The target is a bacterial glutaredoxin: MSERPLVTAHVATKQAAYHAEVVGEVASAIAENDVVVVGMAVNPHVKRARQALDDAKVAYTYLGYGGYHSMWKERLAIKIWAGWPTFPQIYVKGRLIGGANETVHMLETGELADLLDAPRP

The starting binder is a nanobody (VHH): QVQLVESGGGLVQAGGSLRLSCAASGRTFRIQTVGWFRQAPGKEREIVGAIRWSGSKTYYADSVRGRVTISRDYAQNTVYLQMNSLKPEDTAVYYCAATNAVTRGGRISESLVDYWGQGTQVTVSS

A model of the two together, with the target as the first chain:
């Protein structure tokens, strides 16, 4: 997918309002913290991402949105907003870097350390 | 899990040069930063410098500023400490050290070191 579809003004308004409070919470955390992990309970990929960051002694802010059957609408809103369809979502210095696989890879290559040293975009 | 082996130490005249090597083996994909420390007789161990494992950042202690260079050979998983304009006060046991912790600026503190080499003696004669 190269670009999102164009939308009418009415659709844009509905998109902006869809669970705006939760989306705003995530956006604020990303703006205020160097590393943010957005996740959910009982998710092995969330556990793997957090373990990799812990092993590398990278401090992060964790935002958890429900478990098996709770807060699925809020999680959907976050995924739509971010354009990333799964949890966890890891943000470093204002950039979405992806999920667990991307986090582990960027730790192994040193790219995550480089992002932490770089200014915010 | 990670083994570090230093080599290249020895006796050198003041004003001379020496290159130390640190070969890393084992689970090297976990290493974030490699550093060189030294301990002179009767003194506490001090950092000489460090390099981020990716090569993107280096750090040098003020006591050696302008006289040392740290580099890496990615094919051999080896880190080098090139020392020039050596002085008698550079006489020490030099240790290779590595950490799995992400550090800012390519630095490493002794408290963060996860793996130490056995050390190699450098003696600088007058």
């Amino acid at each position: 997918m190269s670009e999102r579809p164009l939308v009418t003004a009415h659709v844009a308004t509905k998109q902006a309002a869809y669970h705006a409070e939760v989306v705003g919470e995530v956006a604020s955390a990303i703006a205020e913290n160097d590393v943010v992990v957005v996740g959910m309970a009982v998710n092995p990929h969330v556990k793997r991402a957090r373990q990799a960051l812990d092993d590398a002694k990278v401090a992060y802010t964790y935002l958890g949105y429900g478990g098996y059957h709770s807060m699925w609408k809020e999680r959907l809103a976050i995924k739509i907003w971010a354009g990333w369809p799964t949890f966890p979502q890891i943000y470093v210095k204002g950039r979405l870097i992806g999920g667990a696989n991307e986090t582990v890879h960027m730790l192994e290559t040193g790219e995550l350390a480089d992002l932490l040293d770089a200014p915010r975009p | 899990q990670v083994q570090l082996v230093e080599s290249g130490g020895g006796l050198v005249q003041a004003g001379g040069s020496l290159r130390l090597s640190c070969a890393a083996s084992g689970r090297t994909f976990r290493i974030q930063t490699v550093g060189w420390f030294r301990q002179a007789p009767g003194k506490e161990r001090e950092i000489v410098g460090a390099i981020r494992w990716s090569g993107s950042k280096t750090y040098y202690a003020d006591s050696v500023r302008g006289r040392v260079t740290i580099s890496r050979d990615y094919a051999q998983n080896t880190v080098y400490l090139q020392m020039n304009s050596l002085k008698p006060e550079d006489t020490a046991v030099y240790y290779c050290a590595a950490t799995n912790a992400v550090t800012r600026g390519g630095r490493i503190s002794e408290s963060l070191v996860d793996y130490w080499g056995q050390g190699t003696q450098v003696t600088v004669s007058s």

Numbering runs sequentially along each chain, not by an antibody scheme. All structures and binding effects here are computed rather than measured.

The site is mostly helical, with acidic residues alongside nonpolar ones. From the binder's CDR1, Arg30 pairs with target Asp55, and Gln32 hydrogen-bonds to the backbone of target Leu107. In CDR2, Arg52 reaches target Ala113, Asp114 and Asp117, with Ser56 also engaging that Asp114. CDR3 meets target Asp34, Ala56, Lys57, Val58, Ala113, Leu116 and Asp117. Each mutant is built on, and compared with, the best design so far: the incumbent.

## Mutant 1: V102F

V102F is predicted to bind far more weakly. Binder Val102 makes a backbone-to-backbone hydrogen bond with target Ala56 and rests against target Val58 and Ala113. Phenylalanine yields no reliable pose, perhaps because its ring is too large for that space.

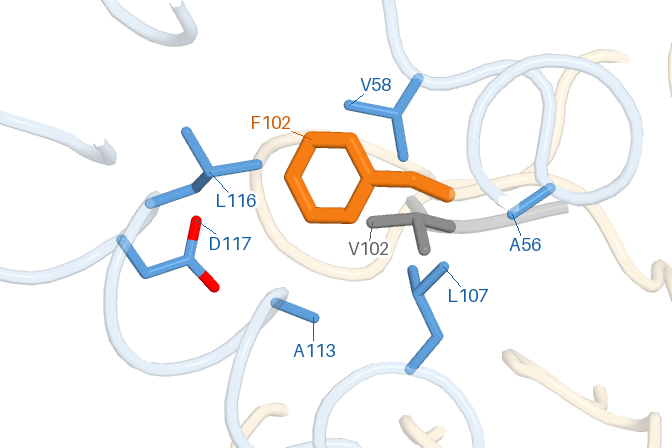
V102F, with the old side chain gray, the new one orange, and target residues including Ala56, Val58 and Ala113 blue. In every panel, a dashed line is a polar contact in that particular model; the description keeps to bonds found in a majority of the models.

## Mutant 2: S54I

With S54I in CDR2, predicted binding is much weaker. The serine only grazes target Thr109 and Gly110, and the mutant cannot be placed confidently. A larger, branched side chain may crowd this edge.

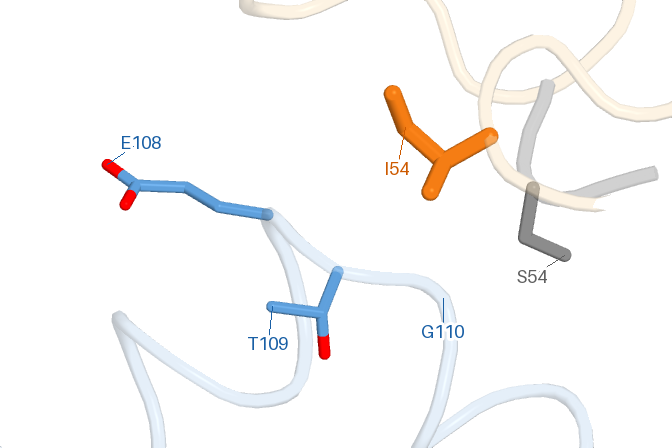
S54I beside target Glu108, Thr109 and Gly110.

## Mutant 3: A101E

The CDR3 mutant A101E is expected to bind far more weakly. Alanine lies against target Lys57, so glutamate might seem a natural partner, yet no dependable complex emerges. Its extra bulk may outweigh any charge attraction.

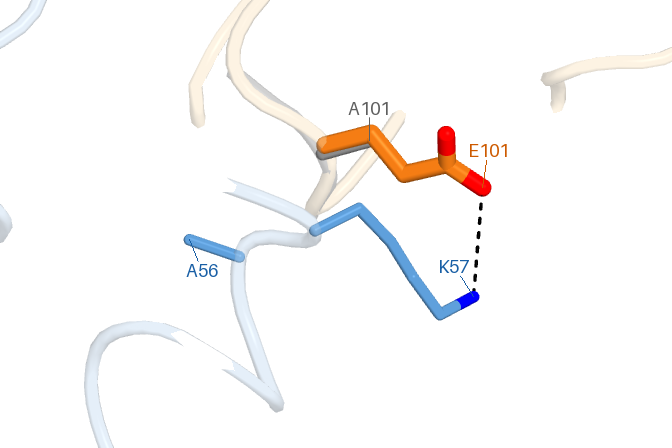
A101E with target Ala56 and Lys57.

## Mutant 4: V102R

Modelled binding falls sharply with V102R. Valine's contacts with target Ala56, Val58 and Ala113 give way to an uncertain pose. A long, charged side chain probably suits this small nonpolar patch poorly.

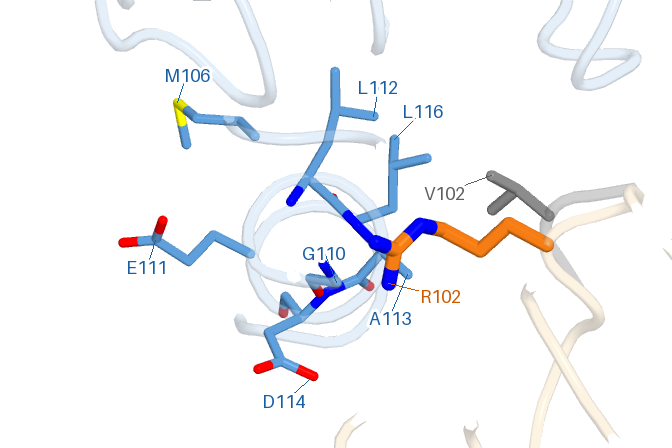
V102R laid onto the earlier design's pose, near target Leu112, Ala113, Asp114 and Leu116.

## Mutant 5: R104Y

R104Y, in CDR3, is predicted to bind more weakly. Arginine forms a salt bridge with target Asp34 and leans on target Leu116, whereas tyrosine offers only a hydrogen bond to Asp34. A new salt bridge between binder Asp114 and target Lys57 apparently does not repay the lost charge pairing and packing.

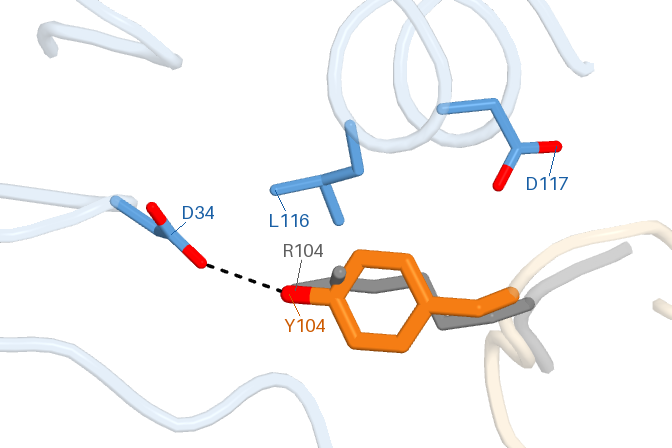
R104Y with target Asp34, Leu116 and Asp117.

## Mutant 6: V102Y

The prediction for V102Y is much weaker binding. Where valine fits against target Val58 and Ala113, tyrosine finds no convincing arrangement. As with phenylalanine, size is the likely obstacle.

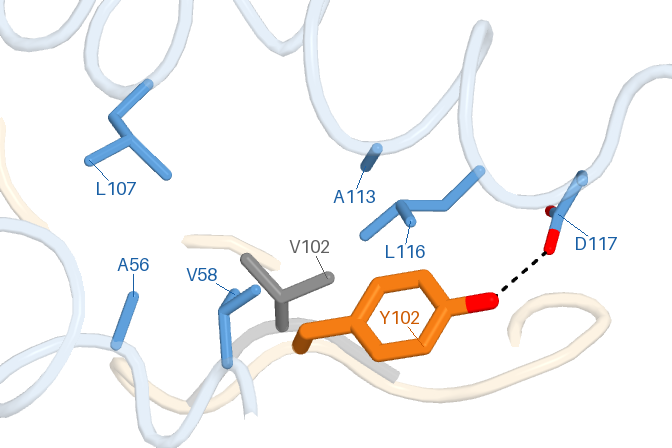
V102Y among target Ala56, Val58, Ala113 and Leu116.

## Mutant 7: Q32Y

Carrying Q32Y, the nanobody is expected to bind far more weakly. Glutamine's flexible amide hydrogen-bonds to the backbone of target Leu107. A rigid ring may be unable to reproduce that geometry, though the mutant's pose is too uncertain to tell.

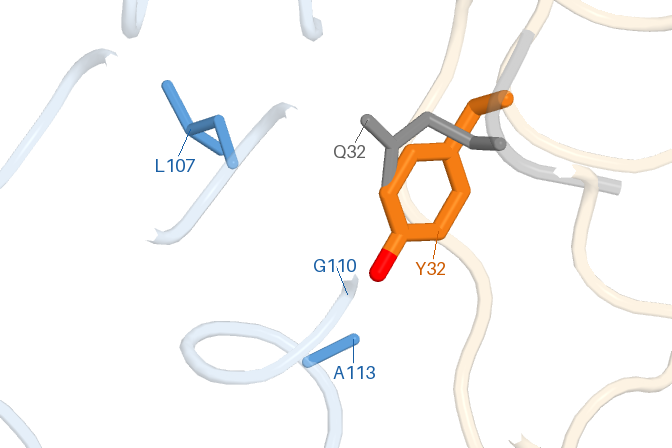
Q32Y near target Leu107, Gly110 and Ala113.

## Mutant 8: A101G

A101G is predicted to bind more tightly and displaces the starting design as incumbent. Glycine gives up alanine's packing on target Lys57, only brushing it and Ala56. That lysine, however, gains a hydrogen bond with the backbone of binder Leu112 and a salt bridge with binder Asp114, while binder Arg104 now pairs with target Asp117. Removing the methyl group plausibly gives CDR3 the room or flexibility to settle better.

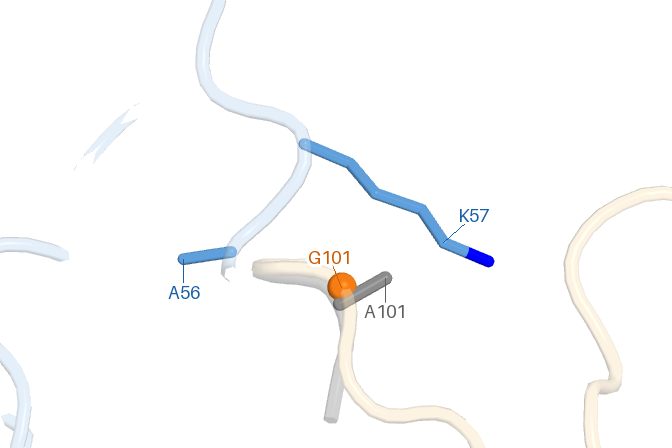
A101G beside target Ala56 and Lys57.

## Mutant 9: S54G

S54G leaves predicted binding about the same. Glycine skims target Thr109 and Gly110 as serine does, along with Glu108, while binder Ser56 loses its hydrogen bond to target Asp114. The hydroxyl of binder Ser54 seems to contribute little, and the incumbent stays.

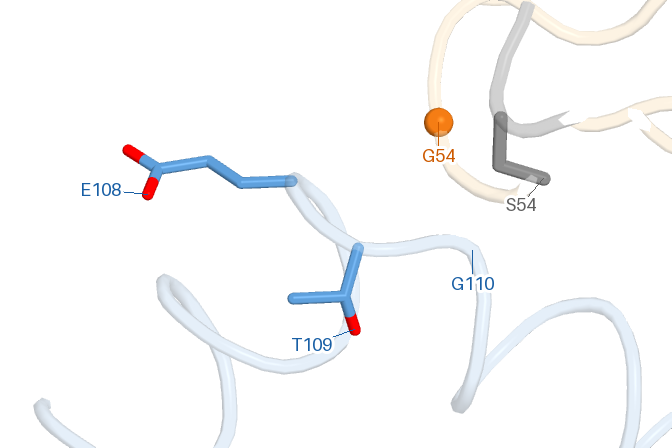
S54G with target Glu108, Thr109 and Gly110.

## Mutant 10: V102L

The V102L mutant is computed to bind more weakly. Leucine keeps valine's contacts and adds target Leu112 and Leu116, but the binder's own Leu112 loses its backbone hydrogen bond to target Lys57. Even one extra carbon may shift the loop, so more contact need not mean a better fit.

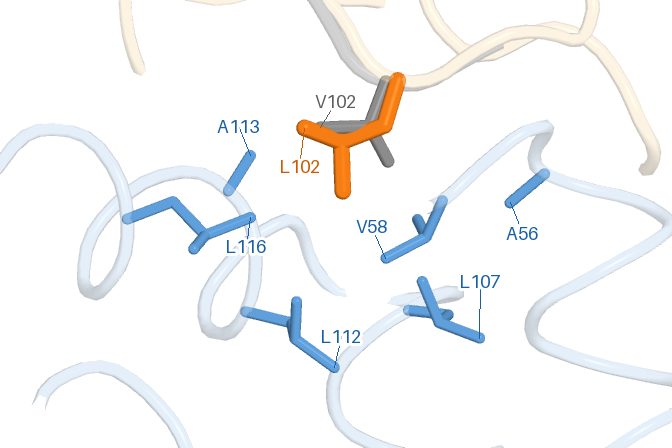
V102L among target Val58, Leu112, Ala113 and Leu116.

## Mutant 11: S54D

S54D greatly weakens predicted binding. Serine's light touch on target Thr109 and Gly110 is replaced by no trustworthy pose. Added bulk, or negative charge near target Glu108, could be responsible.

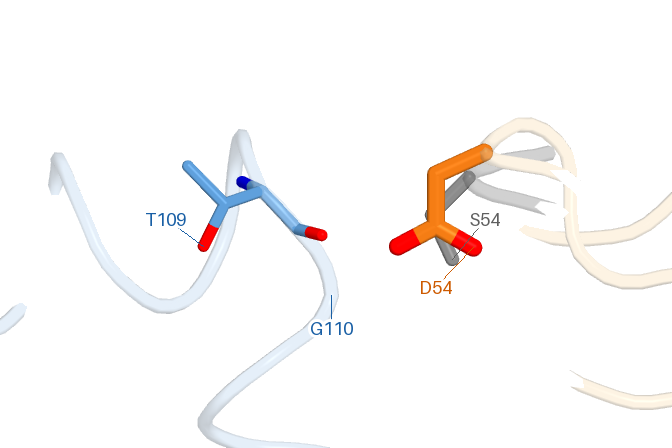
S54D laid onto the earlier design's pose, beside target Thr109 and Gly110.

## Mutant 12: R52Y

With R52Y, the design is predicted to bind more tightly, and the replacement joins A101G in the incumbent. Tyrosine still packs against target Ala113 but trades arginine's salt bridges to target Asp114 and Asp117 for a hydrogen bond to Asp117. That aspartate also changes partners, from binder Arg104 to binder Lys57. The ring may suit the helix surface while the lysine supplies the countercharge.

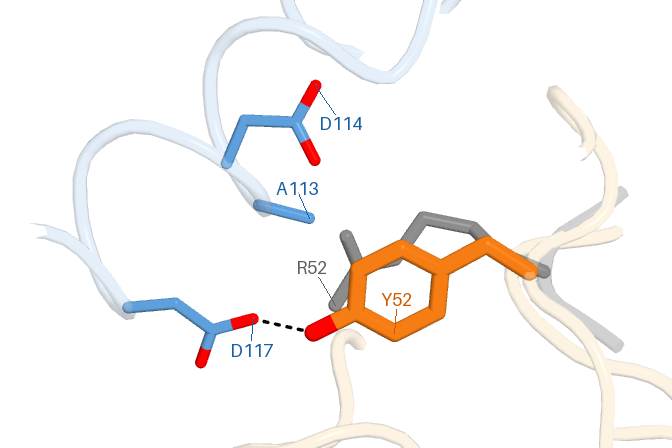
R52Y with target Ala113, Asp114 and Asp117.

## Mutant 13: S56R

S56R is expected to bind far more weakly. In place of serine's hydrogen bond to target Asp114, arginine packs against that residue, forms a salt bridge with it and hydrogen-bonds to the backbone of target Thr109. Elsewhere, binder Arg104 loses a hydrogen bond to the backbone of target Leu116, but also escapes the like charge of target Lys93. These contacts do not explain so large a drop.

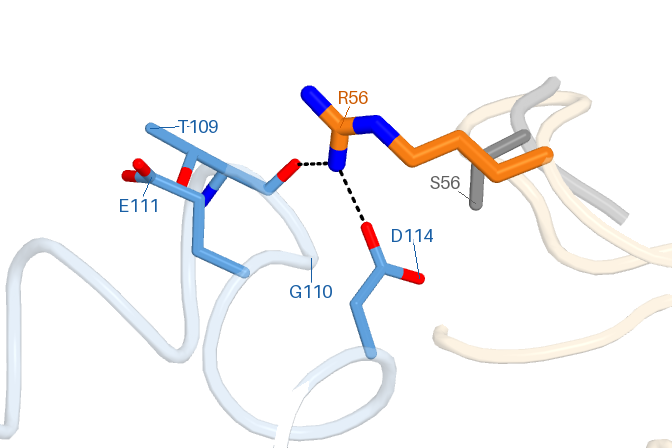
S56R near target Thr109, Gly110, Glu111 and Asp114.

## Mutant 14: R30H

Predicted binding is essentially unchanged by R30H, and the incumbent stands. Arginine's salt bridge to target Asp55 disappears, and histidine makes no lasting contact. The pair may be worth little, as is common when water competes for both charges.

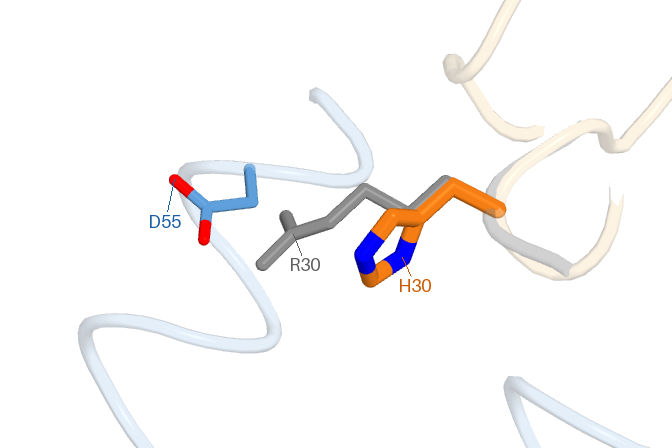
R30H beside target Asp55.

## Mutant 15: G105S

The CDR3 replacement G105S gives much weaker modelled binding. Glycine and serine make the same backbone hydrogen bond to target Asp117, so the contacts leave this loss unexplained.

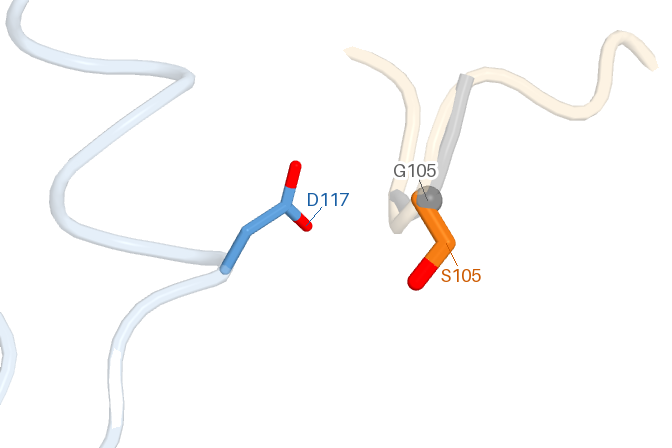
G105S with target Asp117.

## Mutant 16: G105Y

G105Y is predicted to bind more tightly and becomes the incumbent. Tyrosine keeps the backbone hydrogen bond to target Asp117 and also lies against that residue, while binder Arg104 regains its salbridge-forming position beside it. The broad ring may provide packing that serine cannot, helping to hold the loop so that this salt bridge returns.

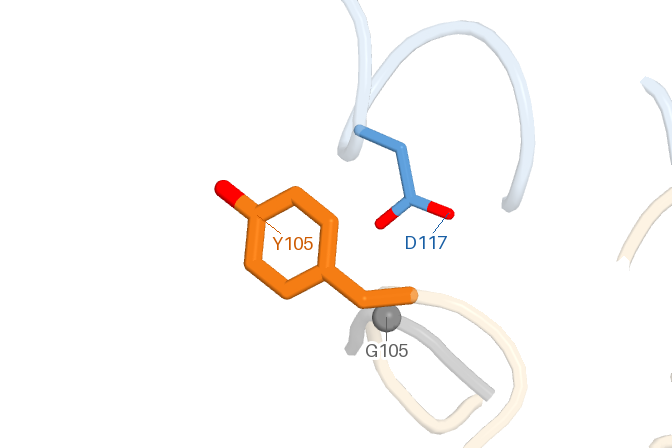
G105Y with target Asp117.

## What this target wants

The best design combines R52Y, A101G and G105Y, has a confidently modelled interface, and is predicted to bind far more tightly than the start.

Its sequence is: QVQLVESGGGLVQAGGSLRLSCAASGRTFRIQTVGWFRQAPGKEREIVGAIYWSGSKTYYADSVRGRVTISRDYAQNTVYLQMNSLKPEDTAVYYCAATNGVTRYGRISESLVDYWGQGTQVTVSS

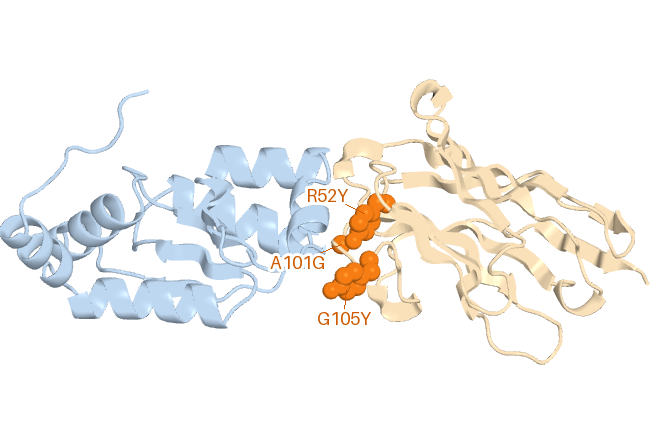
The whole final complex, with the target pale blue, the binder pale orange and side chains that differ from the start as orange spheres.

The predictions favor a binder that surrounds target Asp117, here with Tyr52, Lys57, Arg104 and Tyr105, mixing aromatic packing and hydrogen bonds with positive charge. Arginine at binder position 104 also serves target Asp34 and Leu116 better than tyrosine does. Against target Val58 and Ala113, they favor compact, nonpolar valine at binder position 102, preceded by a glycine that appears to let binder Leu112 and Asp114 engage target Lys57.

On the rest of the binder, they favor keeping polar Gln32 and Ser56, with serine or glycine at 54, while the Arg30 salt bridge looks dispensable. They argue against larger side chains at 54, 101 and 102, and against tyrosine at 32, arginine at 56 and serine at 105. An opposite charge nearby on the target is not reason enough to add a charged residue.